Designing an antibody Fv against a bacterial translational repressor

The target is the cytotoxic translational repressor of a bacterial toxin-antitoxin stability system.

Target sequence: MKWIIETTKKAGKQLNKLPESARLAYFTLAKEMELYGPYRTNWQHYGKLKNSDDCYHCHIVSGKPTYVVCWEIQDKKLKILEVYYVGTHENVPY

Starting Fv, with heavy (HC) and light (LC) chains each numbered sequentially: VH: QVQLVQSGAEVKKPGESVKVSCKASGYTFTSYAMHWVRQAPGQGLEWMGWIDADSGETQYNEKFKGRVTITADKSTSTAYMELSSLRSEDTAVYYCARNNKTEGYWGQGTTVTVSS VL: DIQMTQSPSSLSASVGDRVTITCKASQNILSNLAWYQQKPGKAPKLLISSASSLQSGVPSRFSGSGSGTDFTLTISSLQPEDFATYFCQQIMGPPLTFGQGTKVEIK

Modelled complex:
């Protein structure tokens, strides 16, 4: 059973502004999460965000700038997660 | 350079516990997951679990449920794996590893021998 | 859980031979596959990441190919130092499973 990847309106707008390389990396990450869920230890800087119940992040492009994706597990049983940030490391919500 | 240095060999009896340490250096310890993998004599590799070195979140292979505990100490950049209720089939070399899409760094291994 | 089926379990070959080792994943892992070399008494050494990316310092006679479920490690011209056991590992998701290994022996 595949995971459902929801995107906030904010993150959707951020996706449309990404350079091509970061957008392609994001869709690779999203496909992996769809197929196998939110635990992306294979991505650089993957980890659970502090002071959160089920929020996670990883780096999808390293460099200048570094691009980061943040997501929250909404329901483990129904396999739903929500991407709520896709943008530069400078502007992360954490 | 990235190094993972593990504690020394252990000899244990059935029913006892073992705790193996893995000291990381050469990178930001809290930025990467740490995995534990074992290899019984003449056998293949078996993933035991991982820890998020920053949050302390873990996930374990169901095969070991209830017997394995993985922890991390950020102040010493050291991960630990404890295996309880040891059996003779737990005789193996235990490795810590930092693996992702582009990298694979392994500790030197810790031999644990379980014999009556 | 994703099962990794590696073949052959062992092989014997001569110096200079082309050696091919295969790994099959029970489910789509995209390119999330690593190849390792392990010599007796040593930790595994990463040869190839992301199915096809050769690691720094690894001889160019090693190559990897495949995506999805079918993957291949090739040694184009076997050398005496390539006597070892080779493992694939999927890194798509926990549990991070390994192939059972392929022991390469020099004739």
């Amino acid at each position: 059973m595949k995971w459902i990847i929801e995107t906030t309106k904010k993150a959707g707008k951020q996706l449309n502004k990404l350079p091509e390389s970061a957008r392609l990396a994001y869709f690779t990450l999203a496909k992996e999460m769809e197929l196998y869920g939110p635990y992306r230890t294979n991505w650089q800087h993957y980890g659970k965000l502090k002071n959160s119940d089920d929020c996670y992040h990883c780096h999808i492009v390293s460099g200048k700038p570094t691009y980061v994706v943040c997501w929250e597990i909404q329901d483990k049983k129904l396999k739903i997660l929500e991407v709520y940030y896709v943008g530069t490391h400078e502007n992360v919500p954490y | 350079q990235v190094q993972l240095v593990q504690s020394g060999a252990e000899v244990k009896k059935p029913g006892e516990s073992v705790k193996v340490s893995c000291k990381a250096s050469g990178y930001t310890f809290t930025s990467y997951a740490m995995h534990w993998v074992r290899q019984a004599p003449g056998q293949g590799l078996e993933w035991m679990g991982w820890i998020d070195a920053d949050s302390g979140e873990t996930q374990y292979n169901e095969k070991f449920k209830g017997r394995v505990t993985i922890t991390a100490d950020k102040s010493t950049s050291t991960a630990y794996m404890e295996l309880s209720s040891l059996r003779s089939e737990d005789t193996a070399v235990y490795y810590c590893a930092r693996n992702n899409k582009t990298e694979g760094y392994w500790g030197q291994g810790t031999t644990v021998t379980v014999s009556s | 859980d994703i099962q990794m089926t590696q073949s052959p379990s062992s092989l014997s070959a001569s110096v200079g031979d082309r050696v091919t080792i295969t790994c099959k994943a029970s489910q789509n892992i995209l390119s999330n596959l690593a190849w390792y070399q392990q010599k007796p008494g040593k930790a595994p050494k990463l040869l190839i990441s992301s199915a096809s990316s050769l690691q720094s310092g690894v001889p160019s006679r090693f190559s990897g190919s495949g995506s999805g479920t079918d993957f291949t490690l090739t040694i184009s011209s076997l050398q005496p130092e390539d006597f070892a056991t080779y493992f694939c590992q999927q890194i798509m998701g926990p549990p991070l499973t390994f192939g059972q290994g392929t022991k390469v022996e020099i004739k």

Every structure and outcome here is computed, and none is measured.

Would you keep the replacements HC S31Y, HC D52L and HC N99V, cut them, or be indifferent? Keep them; predicted binding improves, and this mutant becomes the parent, the best design so far. In CDR-H1, HC Tyr31 rests against target His45, which the serine only grazes. In CDR-H2, HC Leu52 trades a hydrogen bond to the target's Lys48 backbone for packing against Tyr46, a contact HC Trp50 gives up. HC Val99, like the asparagine, hardly reaches the target. Nonpolar contact with these rings may explain the gain, but no replacement can be credited alone.

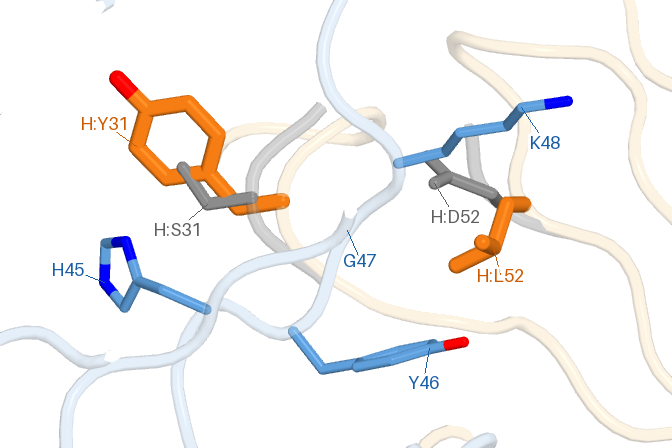
HC D52L and HC S31Y near target His45, Tyr46, Gly47 and Lys48, with old side chains gray, new ones orange and target residues blue. Each close-up shows one of several predicted models, with close polar atoms joined by dashes; only those that persist from model to model count as bonds in the text.

What is your best estimate: does HC N100I strengthen, weaken or preserve binding? It strengthens it, by this prediction, and joins the parent. The CDR-H3 asparagine lies against target Asn42, while isoleucine reaches Gln44 too; elsewhere, LC Asn28 meets target Leu35. A hydrophobic side chain can apparently fit well against these polar residues.

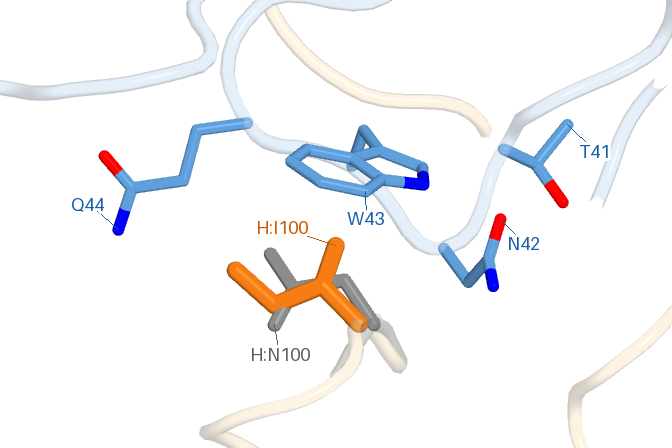
HC N100I beside target Thr41, Asn42, Trp43 and Gln44.

What happens to binding if we go with LC L30M? Very little in the model, so the parent stands. The CDR-L1 leucine touches Lys31 and Leu35 on a target helix, and the flexible methionine adds Thr28 and Glu32. Wider contact need not bring a benefit.

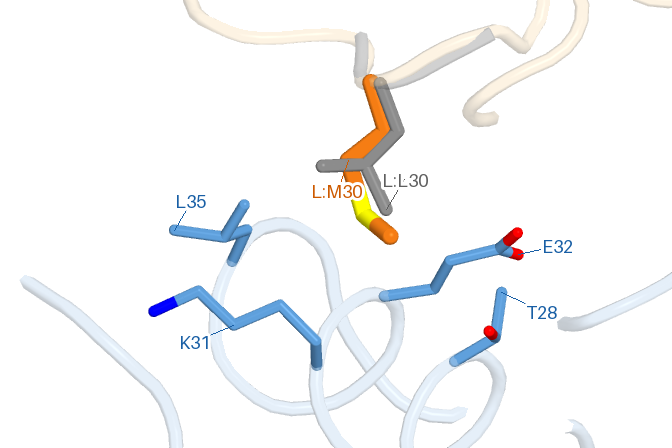
LC L30M beside target Thr28, Lys31, Glu32 and Leu35.

Can you identify the impact of HC Y32M, HC D54P and LC N28H on binding strength? Predicted strength decreases, and the parent stays. HC Met32 gives up the tyrosine's contact with target Gln44, HC Pro54 loses a faint contact with target Lys50, and LC His28 loosens from target Leu35. A backbone hydrogen bond from LC Pro94 to target Tyr36 also goes. New contacts with target His57 and Glu32 seem not to compensate.

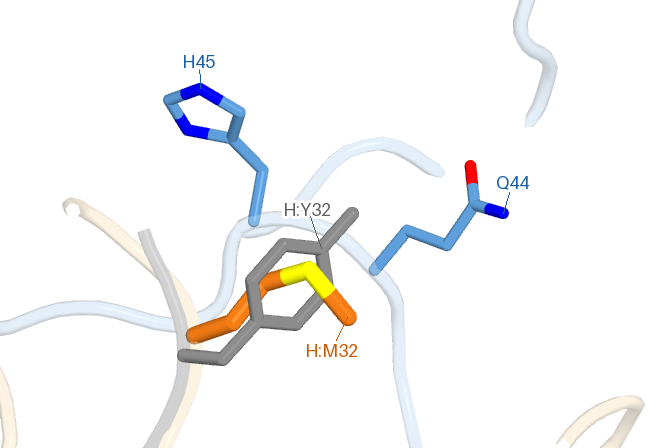
HC Y32M with target Gln44 and His45.

Does the mutant with HC K101Q, LC L30I and LC G93P gain or lose affinity? It loses a great deal of predicted affinity and is dropped. In CDR-H3, HC Lys101 forms a salt bridge with target Glu32; neutral glutamine keeps the contacts with target Asn42 and Trp43 but cannot pair charges. LC Ile30 loses target Leu35, LC Pro93 settles against target Tyr36, and the LC Ile91 backbone bond to target Asn42 disappears. The missing charge is a plausible cause among several.

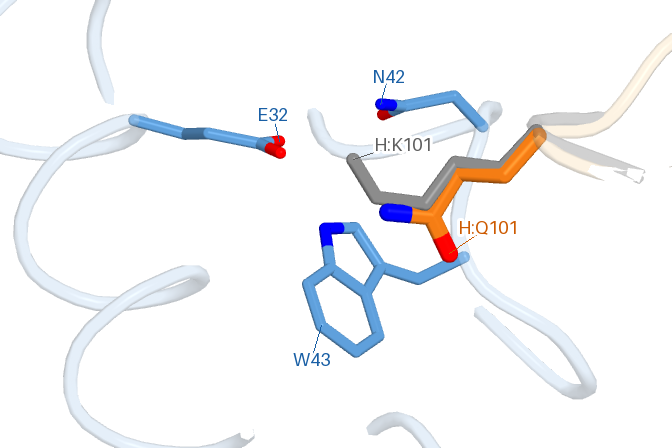
HC K101Q with target Glu32, Asn42 and Trp43.

How would you evaluate the effect of LC P94S on affinity? Computed affinity increases, and the replacement is carried forward. The CDR-L3 proline's backbone hydrogen-bonds to target Tyr36, whereas serine only brushes that residue. The contacts do not explain the gain, though removing a rigid proline might let the loop relax.

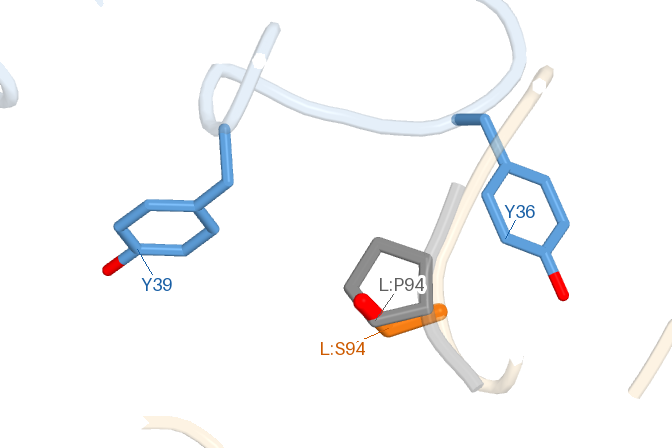
LC P94S near target Tyr36 and Tyr39.

What is your call on HC E57F, HC Q59Y and LC M92E: keep, cut or indifferent? Cut; predicted binding worsens sharply. In the parent, HC Glu57 hydrogen-bonds to target Tyr56, HC Gln59 touches target Tyr39, and LC Met92 nestles among target Glu32, Leu35 and Tyr36. The mutant cannot be placed reliably, so its contacts are unknown. Still, phenylalanine cannot supply that hydrogen bond, and a glutamate beside target Glu32 would probably be repelled.

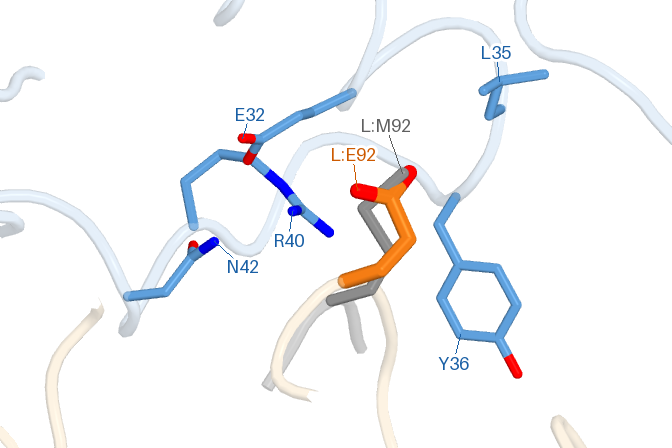
LC M92E laid onto the parent's pose, with target Glu32, Leu35, Tyr36, Arg40 and Asn42.

Would you estimate that HC I100W strengthens, weakens or preserves binding? It weakens it, by this calculation, so isoleucine stays. Tryptophan retains target Asn42 and Gln44 and adds Trp43. The contacts alone do not account for the decline, but the large ring may fit awkwardly.

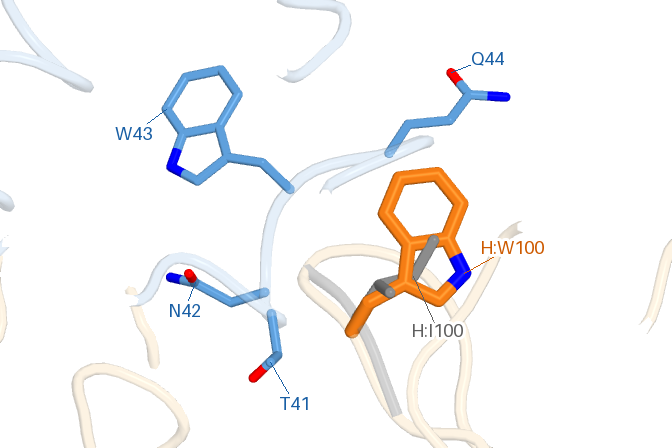
HC I100W beside target Thr41, Asn42, Trp43 and Gln44.

If we go with HC V99M, what happens to binding? It is predicted to be roughly unchanged, and valine remains. Either side chain at this CDR-H3 position only skims target Thr41 and Asn42, so extra length seems to offer nothing.

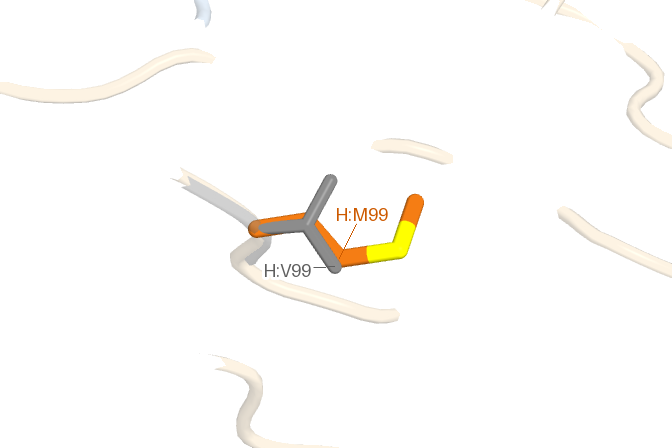
HC V99M, with no target residue near enough to draw.

What impact does HC K101N have on binding strength? Modelled strength decreases, and lysine is retained. Asparagine adds hydrogen bonds to target Asn42 but loses the Glu32 salt bridge and the Trp43 contact. Other links also go: HC Tyr32 to target Gln44, HC Asp54 to target Lys50, and LC Asn32 to target Asn42. Local hydrogen bonding appears a poor substitute for lysine's reach and charge.

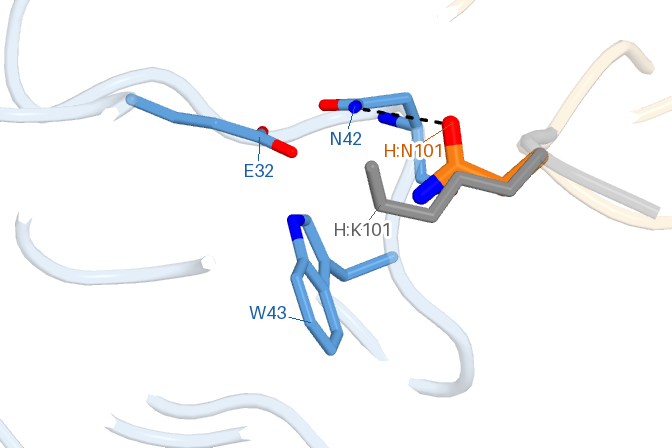
HC K101N with target Glu32, Asn42 and Trp43.

Can you tell whether the HC D54Y mutant gains or loses affinity? It loses affinity in the model and is set aside. The CDR-H2 aspartate forms a salt bridge with target Lys50, while tyrosine only grazes Lys48 and Lys50. The HC Tyr32 hydrogen bond to target Gln44 is also lost. An acid probably suits these lysines better than a neutral ring.

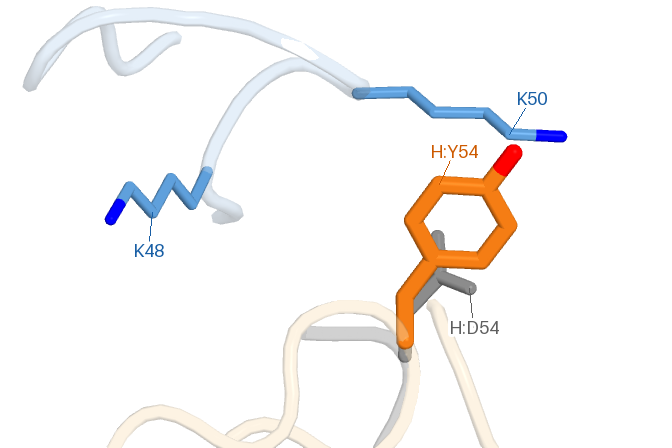
HC D54Y near target Lys48 and Lys50.

How do HC L52V, HC I100H and LC G93F affect affinity? Predicted affinity falls steeply, and none is kept. The shorter HC Val52 holds target Tyr46 but loses Gly47, and HC His100 leaves target Gln44 and scarcely meets Asn42. LC Phe93 gains contact with target Tyr36, while HC Glu57 and HC Gln59 lose their partners. Bulk in place of glycine might shift the fit, though the effects cannot be separated.

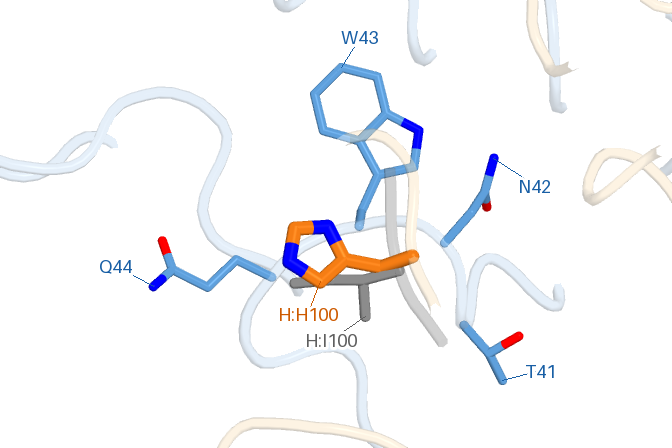
HC I100H with target Thr41, Asn42, Trp43 and Gln44.

Keep, cut or indifferent: where does HC I100L fall? Indifferent; predicted binding is flat, and the parent stands. Leucine covers target Asn42 and Gln44 as isoleucine does, and HC Glu103 gains a hydrogen bond to target Gln44. Size and aliphatic character seem to matter more than branching.

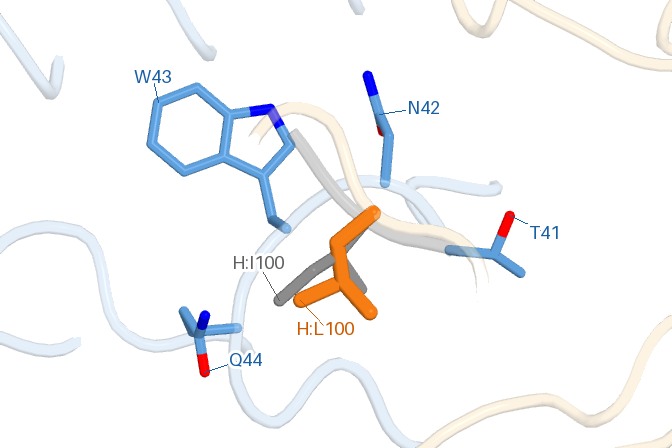
HC I100L beside target Thr41, Asn42, Trp43 and Gln44.

By your estimate, does LC I91L strengthen, weaken or preserve binding? It preserves it, by this prediction, and is not adopted. This CDR-L3 leucine loses isoleucine's packing against target Asn42 but keeps the backbone hydrogen bond, which may be the more useful interaction.

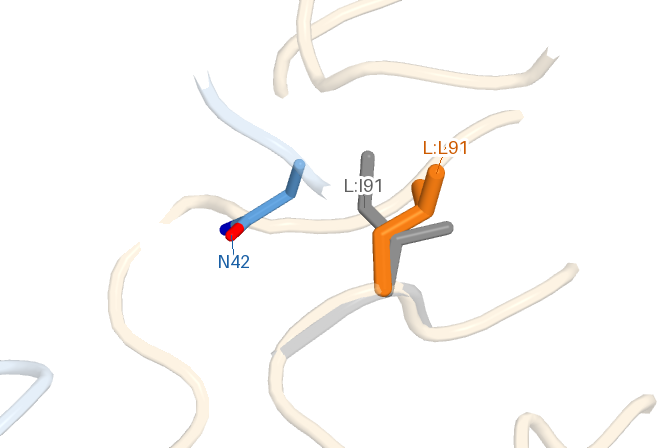
LC I91L with target Asn42.

What becomes of binding with HC H35N, HC K101H and LC I91Y? It is predicted to get much weaker, so the parent stays. HC Asn35 loses a marginal contact with target Thr41. HC His101, shorter than lysine and mostly uncharged, lacks the salt bridge to target Glu32. LC Tyr91 touches target Asn42 without the backbone hydrogen bond. The result fits a need for lysine, although the other replacements may contribute.

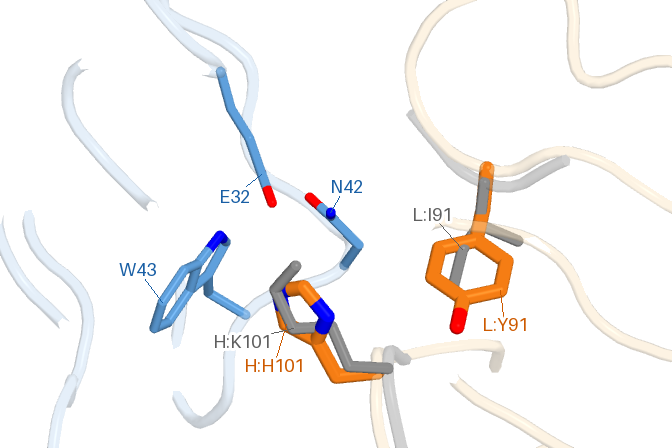
HC K101H and LC I91Y with target Glu32, Asn42 and Trp43.

What is the impact of LC N32Y on binding strength? Computed strength decreases greatly, and asparagine stays. This CDR-L1 asparagine hydrogen-bonds to both target Glu32 and Asn42, while tyrosine engages only Glu32. LC Leu30 and LC Met92 also lose contact with target Lys31 and Leu35, respectively, suggesting that the ring pushes its neighbors off the helix.

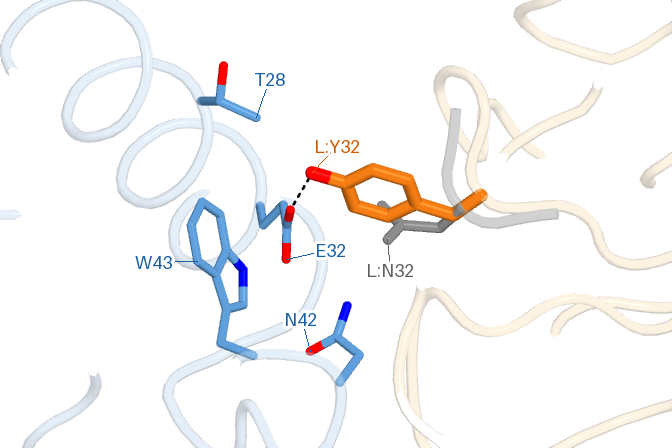
LC N32Y near target Thr28, Glu32, Asn42 and Trp43.

Is affinity gained or lost in the HC A33D mutant? Much is lost in the prediction, so alanine remains. Both CDR-H1 side chains sit against target Thr41, but with aspartate, HC Tyr32 loses its hydrogen bond to target Gln44, HC Leu52 leaves target Tyr46, and HC Gln59 leaves target Tyr39. A charge is probably costly to bury in a space suited to a methyl group.

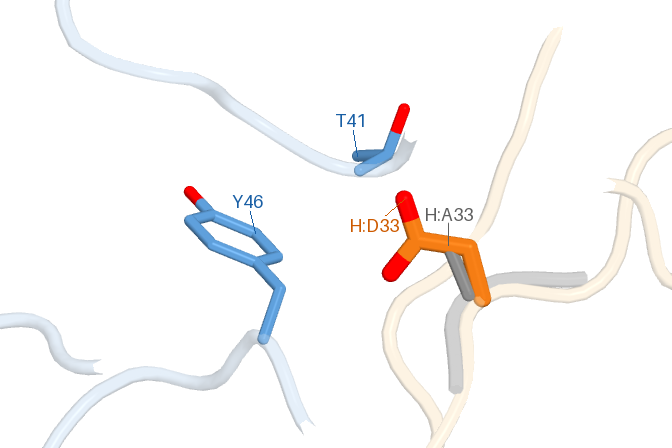
HC A33D with target Thr41 and Tyr46.

How would you judge the effect of HC W50Y, HC I100N and LC L30W on affinity? Predicted affinity decreases, and the mutant is dropped. HC Tyr50 still meets target Thr41, and LC Trp30 spreads from target Lys31 onto Leu35 and Tyr36. HC Asn100 loses the packing against target Gln44, although nearby loop residues gain hydrogen bonds to it. Undoing the earlier isoleucine gain likely contributes.

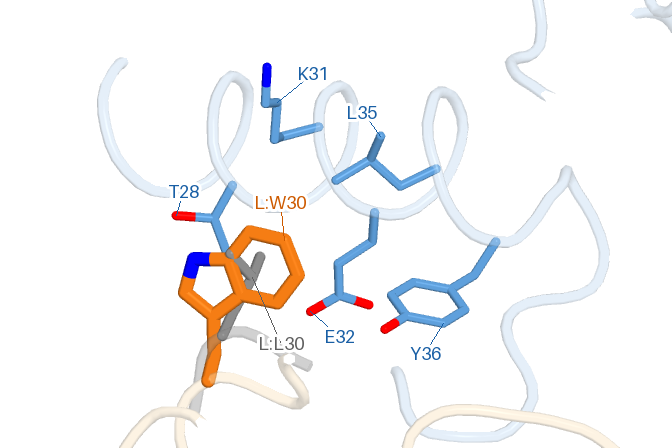
LC L30W with target Thr28, Lys31, Glu32, Leu35 and Tyr36.

The best design carries HC S31Y, HC D52L, HC N99V, HC N100I and LC P94S. It is predicted to bind far better than the start, with a confidently modelled interface.

Final sequence: VH: QVQLVQSGAEVKKPGESVKVSCKASGYTFTYYAMHWVRQAPGQGLEWMGWILADSGETQYNEKFKGRVTITADKSTSTAYMELSSLRSEDTAVYYCARVIKTEGYWGQGTTVTVSS VL: DIQMTQSPSSLSASVGDRVTITCKASQNILSNLAWYQQKPGKAPKLLISSASSLQSGVPSRFSGSGSGTDFTLTISSLQPEDFATYFCQQIMGSPLTFGQGTKVEIK

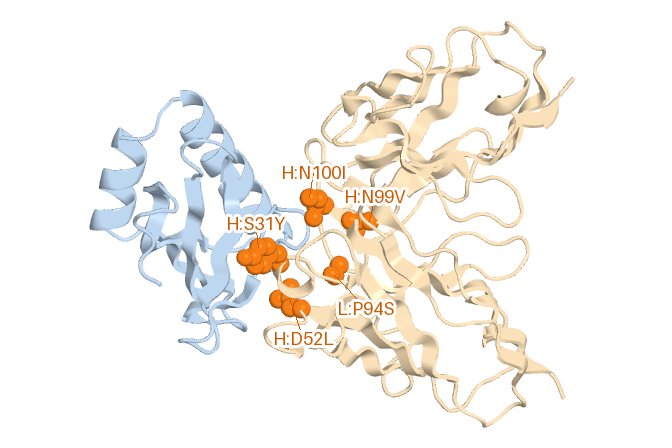
The final complex, with the target pale blue, the binder pale orange and side chains that differ from the start as orange spheres.

The predictions favor a binder that surrounds the target loop from Thr41 to Tyr46 and holds the neighboring helix. At the center, they favor a long, positive HC Lys101 opposite target Glu32, a compact LC Asn32 linking target Glu32 and Asn42, and a backbone hydrogen bond from LC position 91. Around the loop, they favor isoleucine or leucine at HC 100 and a small, uncharged HC Ala33. At the edges, they prefer acidic HC Asp54 near target Lys50 and serine over proline at LC 94. Aromatic HC Tyr31 and HC Tyr32 and nonpolar HC Leu52 and LC Met92 also appear suitable, though that evidence comes from combined replacements.

The changes to avoid, by these predictions, are removing either salt bridge, placing an acid against target Thr41, and putting bulky rings at LC 32 or HC 100, even where they add contact.